The target is a tRNA-binding domain-containing protein from Debaryomycetaceae.

Target sequence: MLRTFTRGVKTYAPSYLKLQVGQIQLCKRHDDSDKLYVSQVEIGNDTTIQVCSGLVPYIPIDQMQNRKVVVVTNMRTRKLRGEKSMGMILAAEKEMNEQLNVEPVIPPTTSIIGERLHFGIADNFEPPKLKDKVWEYIQPRLKTTADKKVVFVDEEDNELVLRGSDSSDAAHVQSLDGAKIL

Starting nanobody, numbered sequentially along the chain: EVQLVESGGGLVQPGGSLRLSCAASGFIISLYGMSWVRQAPGKGLEWIGRIINDGSTDYNPSLESLVTISRDNSKNTLYLQMNSLRAEDTATYYCARSFIFYFGIFADDMDYWGQGTTVTVSS

This is the structural model for those sequences.
Amino acid sequence: MLRTFTRGVKTYAPSYLKLQVGQIQLCKRHDDSDKLYVSQVEIGNDTTIQVCSGLVPYIPIDQMQNRKVVVVTNMRTRKLRGEKSMGMILAAEKEMNEQLNVEPVIPPTTSIIGERLHFGIADNFEPPKLKDKVWEYIQPRLKTTADKKVVFVDEEDNELVLRGSDSSDAAHVQSLDGAKIL
Amino acid sequence: EVQLVESGGGLVQPGGSLRLSCAASGFIISLYGMSWVRQAPGKGLEWIGRIINDGSTDYNPSLESLVTISRDNSKNTLYLQMNSLRAEDTATYYCARSFIFYFGIFADDMDYWGQGTTVTVSS
């Protein structure tokens, strides 16, 4: 007869994570890190932001140039080894054969640069800058499914798929199913 | 509210060992970078080392052989083990937190600090 009860712990809608389709316009290696790229990412409305990403060990630089990515754009600006980062490129990670594998999330094929993506039902919510507690709630609930879709898992274990305006298309990964998203 | 509370300081003889604890509340330590930093009397801050979300550690090269950083995620607690202590290791020891973006990538700034615990190495 055992029932598990969810405490009345504060929860957050996944729309508190502002996710936009971006395109990497220029990517270079960080001068002071062998793990970081420094990328100029177009996020629509003639806006380009600098994003640092720990993808050097996993993605060759020629595959970063002009790549469409999913970017968290409501991040507080932080410095990474002296370079400002105004967002975060969403990526899947999974350990396979005792080796960590990482790949960036691929936006829906039909999406356009700057388009806001949503888990489940789209809304017009403009979230504030992402607070630490919100990220701590949302991030562990992000994963990839067996069919390589990106989902948020809600309190009822429903998998809310990351989509743009075209509900027939979804953000996905190339290979890393059942993976964590960072 | 984020809080970091260090404990375990005190008087220890030269050559001795000591383990410091940092109890964290208001956040989950395994989601952040956690550092130990010390300040000897009249000196500046000296970074000791860091443990990050995957459990890997990185140390100040000058202290690497003398210290070990670990954590217990079930207790939300960070530890600093120090061995072969010398008078020059007399300092106030702080734990501090950094934001983590990706596996092993952390922000430069430490955004929350504890109040410190004092270690005195003396005969």

All structures and binding changes described here are computed predictions, not measurements.

Round 1 tries L31N in the binder's CDR1, where the leucine rests against target helix residue E136. The variant is predicted to bind worse than the starting design, which remains the parent sequence. No reliable bound structure emerges, but the smaller, polar asparagine probably covers the glutamate's carbon stem less well.

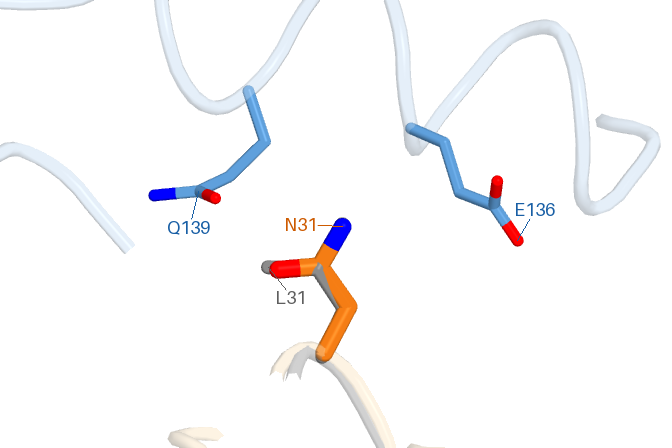
L31N, laid onto the parent's pose near target E136 and Q139, with the old side chain gray, the new one orange and target residues blue. Each close-up shows one of several predicted models, with close polar atoms joined by dashes; only those that persist from model to model count as bonds in the text.

Round 2 combines F99Y+Y102S+F103I in CDR3. F99 sits against target M75, R78 and W135, and F103 against target L100. Y102 touches target S53, G54 and L182 and hydrogen-bonds to the I89 backbone. Predicted binding is worse, and the variant's placement is uncertain. Lost aromatic packing or a poorly accommodated hydroxyl at position 99 could be responsible, but the replacements cannot be separated.

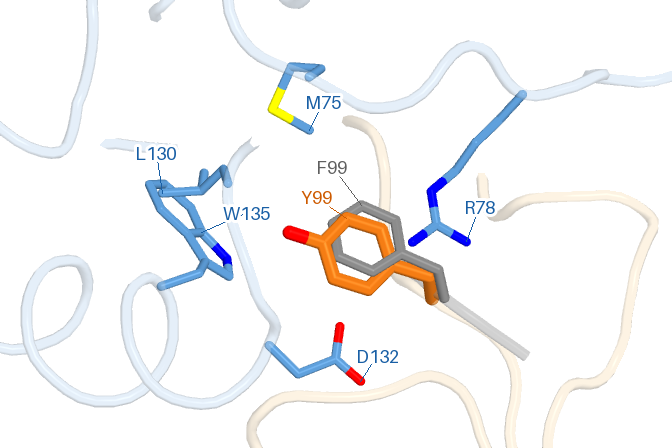
F99Y beside target M75, R78, L130, D132 and W135.

Round 3 makes F99L alone, replacing the ring that meets target M75, R78 and W135. This variant is predicted to bind far worse. Its contacts cannot be assigned with confidence, but leucine is also hydrophobic, so size and shape likely matter. A broad, flat ring suits the neighboring sulfur, guanidinium and indole groups.

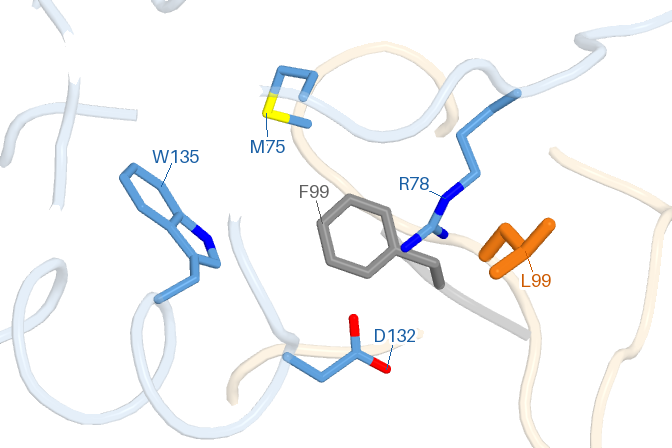
F99L with target M75, R78, D132 and W135.

Round 4 tests G26E+Y32G+F99E. In the parent sequence, G26 grazes target K133, Y32 lies against target D132 and E136 and hydrogen-bonds to the latter, and F99 occupies the patch by target W135. Binding is predicted to be far worse, with no dependable pose. Stripping away the tyrosine side chain and putting a charge in a largely nonpolar site are both plausible causes.

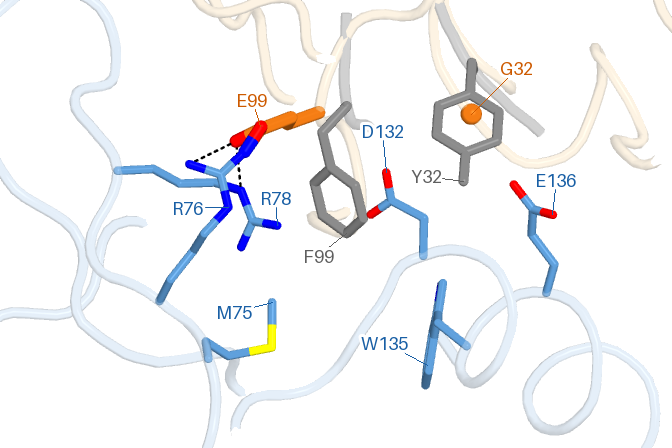
F99E and Y32G among target M75, R76, R78, D132, W135 and E136.

Round 5 introduces F103L where the binder's ring contacts target strand residue L100. The prediction is worse binding, and the complex cannot be modelled reliably. With the loop as it stands, leucine may not reach the target as well as phenylalanine does.

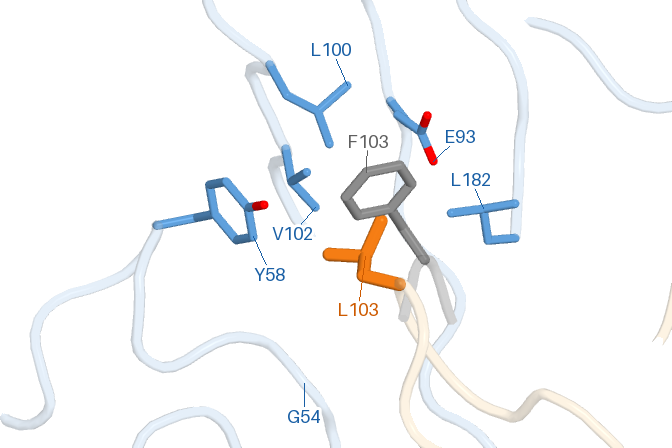
F103L near target G54, Y58, E93, L100, V102 and L182.

Round 6 brings F99V+F103S+D108N. The two rings contact the target around W135 and L100, respectively. Binder D108 pairs backbone to backbone with target K79, lies along K79, L80 and R81, and hydrogen-bonds to the backbone of R81 and G82. The combination is predicted to bind far worse and gives no trustworthy structure. Round 3 suggests that losing F99 could be enough, though the other replacements may contribute.

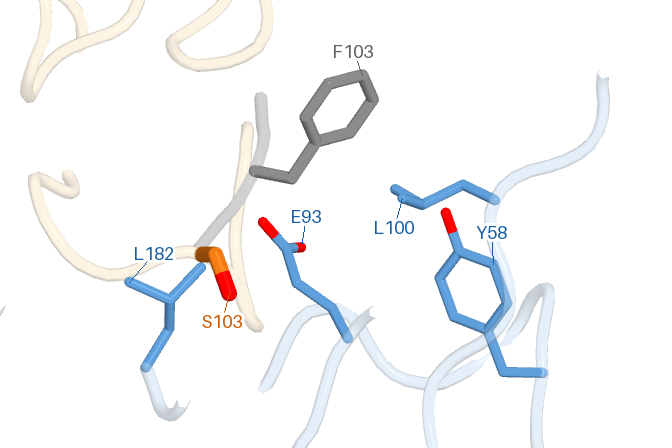
F103S with target Y58, E93, L100 and L182.

Round 7 tries R97K+F106H+D108T. Binder R97 forms a salt bridge with target D132, F106 brushes target K79 and L80, and D108 holds the target backbone from K79 to G82. Far worse binding is predicted, and the new contacts are uncertain. Threonine may be unable to reproduce aspartate's hydrogen bonds, and lysine may bridge with different geometry, but neither is tested alone.

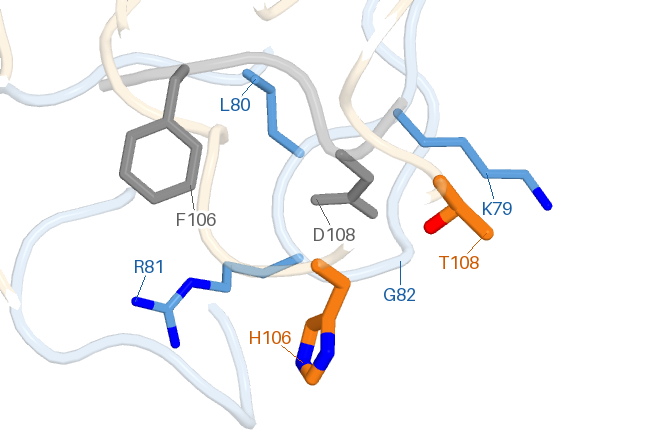
D108T and F106H, laid onto the parent's pose beside target K79, L80, R81 and G82.

Round 8 makes I28H+F99K+I105L. Binder I28 only skims target E136, F99 sits by target M75, R78 and W135, and I105 nestles against target K35, L36 and L80. The variant is predicted to bind far worse. No convincing pose is available, but one suspect is lysine at position 99, which removes the ring and would bring a positive charge near target R78.

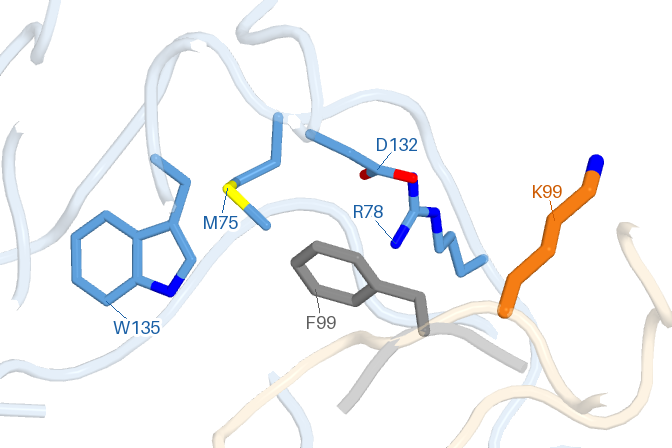
F99K beside target M75, R78, D132 and W135.

Round 9 tests F106V, at a ring with only glancing contact to target K79 and L80. It is predicted to bind better and becomes the parent sequence. V106 hardly reaches target L80, but binder Y102 gains contact with target L55, and binder F103 with target V102. The benefit seems indirect: a small, branched residue may let CDR3 settle more favorably.

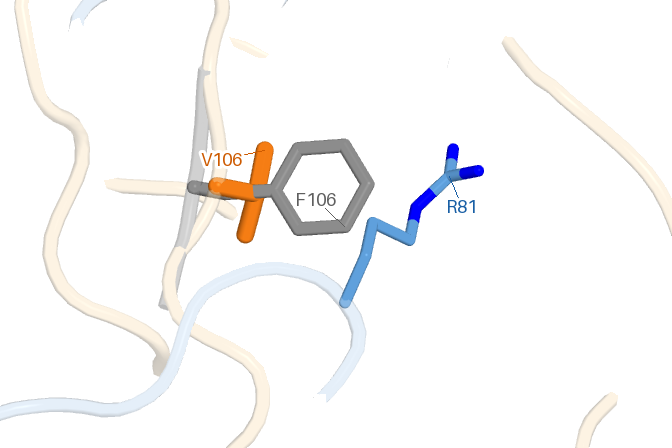
F106V near target R81.

Round 10 introduces F101N, where the binder's ring lies against target R78, L80 and M88. Predicted binding becomes far worse, with no well-defined complex. Those target side chains offer a largely nonpolar surface, which a short, polar amide probably cannot cover.

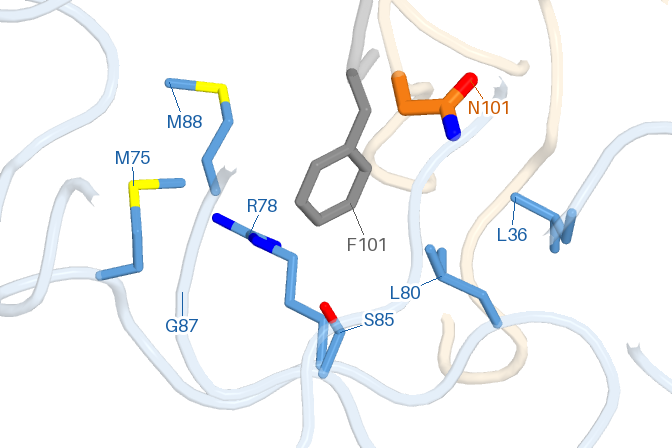
F101N among target L36, M75, R78, L80, S85, G87 and M88.

Round 11 tries F103Y, adding a hydroxyl to a ring that now touches target G54, E93, V102 and L182. Predicted binding is about the same, so the parent sequence stays. Tyrosine keeps the contacts with target V102 and L182 while giving up the others, suggesting that this hydrophobic pair is what matters most here.

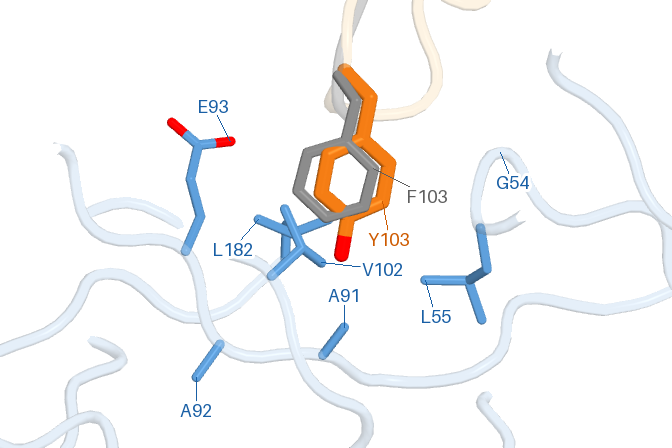
F103Y with target G54, L55, E93, V102 and L182.

Round 12 makes Y102G. The binder's tyrosine contacts target S53, G54, L55, M88 and L182 and hydrogen-bonds to the I89 backbone. The variant is predicted to bind better, and Y102G joins F106V in the parent sequence. Glycine merely grazes target L182, yet binder F99 gains contact with target D132, and binder F103 with target L55. The extra room or backbone freedom may let these rings seat better. A residue with many contacts is not necessarily the best choice for its position.

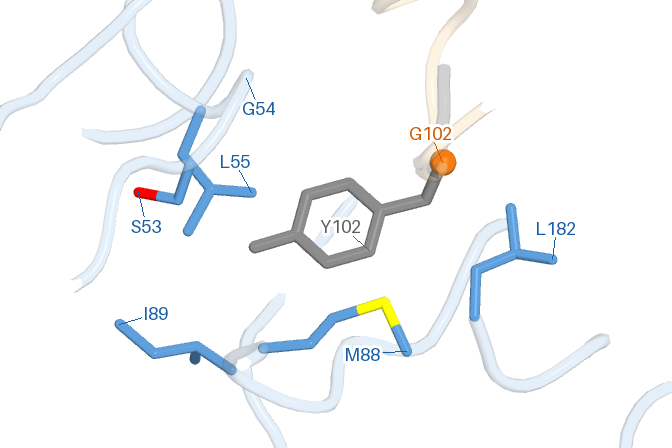
Y102G beside target S53, G54, L55, M88, I89 and L182.

Round 13 tests V106I, enlarging a side chain that scarcely meets target L80. The prediction is worse binding, so valine is kept. Isoleucine makes the same faint contact, but binder F99 loses target D132, and binder F103 loses target L55 and Y58. Since valine also outperforms phenylalanine, extra bulk here probably shifts the rest of the loop.

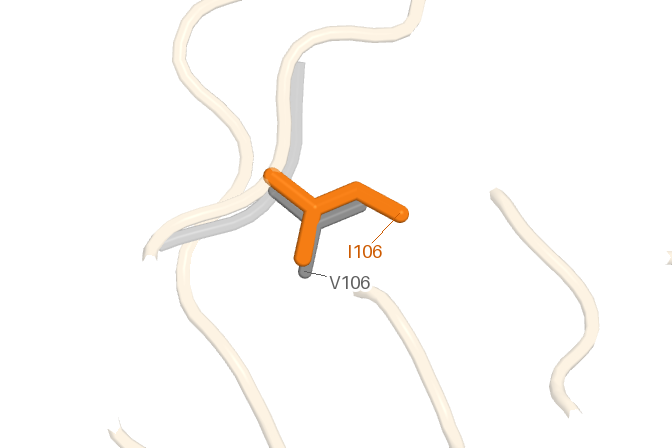
V106I, with no target residue close enough to be drawn.

Round 14 combines L31F+F103L+M110P. Binder L31 touches target E136, F103 contacts target L55, Y58, A91, E93, V102 and L182, and M110 has no consistent target partner. Together they are predicted to bind better, and all three enter the parent sequence. F31 spans target E136 and P140, L103 retains target V102 and L182, and P110 still lacks a steady contact. Elsewhere, binder I28 settles against target E136, Y32 hydrogen-bonds to the target's D132 backbone, and D111 gains a salt bridge to target R78.

The larger ring may cover the target helix better, and proline may steady CDR3, but no single replacement can be credited. F103L alone is unfavorable in round 5, so either the altered loop now accommodates it or its companions outweigh its cost.

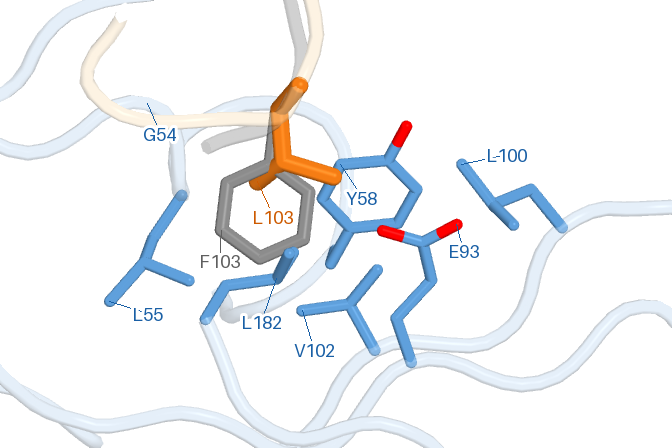
F103L among target G54, L55, Y58, E93, L100, V102 and L182.

Round 15 tries F99I+L103Q+D111E. Binder F99 contacts target M75, R78, M88, D132 and W135, and L103 touches target V102 and L182. D111 forms salt bridges with target R76 and R78 while lying near the like-charged D132. The variant is predicted to bind far worse and is not carried forward.

E111 keeps the same charge pairings, and Q103 touches target G54, Y58 and V102 and hydrogen-bonds to E93. However, I99 retains only target R78, although binder F101 picks up target M75. In CDR1, I28 loses its hold on target E136, and Y32 its bond to the target's D132 backbone. Losing the ring at position 99 is the likeliest cause, in line with round 3, and the new hydrogen bonds apparently do not compensate.

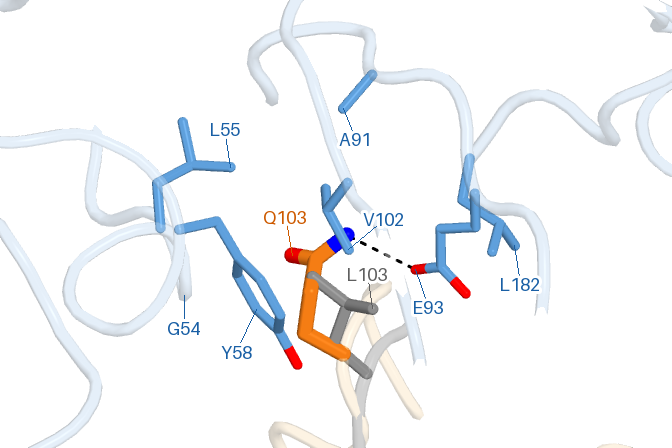
L103Q near target G54, Y58, E93, V102 and L182.

The best design overall is that of round 14, which carries L31F+Y102G+F103L+F106V+M110P and is predicted to bind far better than the start.

Final sequence: EVQLVESGGGLVQPGGSLRLSCAASGFIISFYGMSWVRQAPGKGLEWIGRIINDGSTDYNPSLESLVTISRDNSKNTLYLQMNSLRAEDTATYYCARSFIFGLGIVADDPDYWGQGTTVTVSS

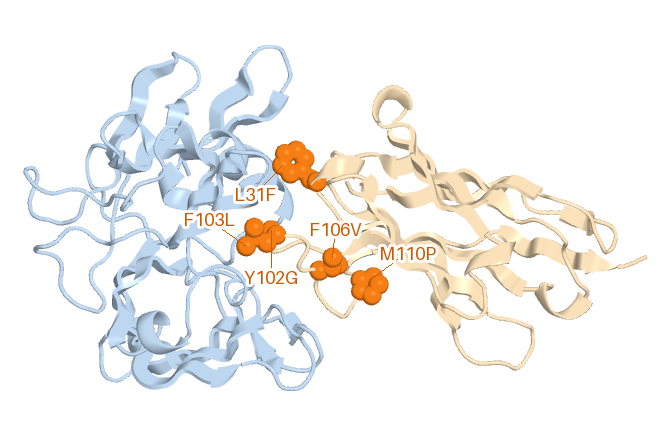
The whole final complex, with the target pale blue, the binder pale orange and side chains that differ from the start as orange spheres.

The predictions favor a binder built around phenylalanines at positions 99 and 101, covering the target's M75, R78, L80, M88 and W135. Around them, the best design keeps I105 against target L36 and L80, D108 along the target backbone from K79 to G82, R97 paired with target D132, and D111 paired with target R76 and R78. These supporting positions are never varied alone, so their individual worth is less certain.

In CDR1, the predictions favor Y32 and a large nonpolar residue at position 31 against the target helix around E136. Binder position 103 suits a hydrophobic or aromatic side chain that reaches target V102 and L182. Glycine at 102 and valine at 106 appear to help by letting their neighbors fit, and proline at 110 is compatible with this arrangement. The changes to avoid are small polar residues at 31 or 101, extra bulk at 106 and, above all, replacing F99, since every variant that does so is predicted to bind worse.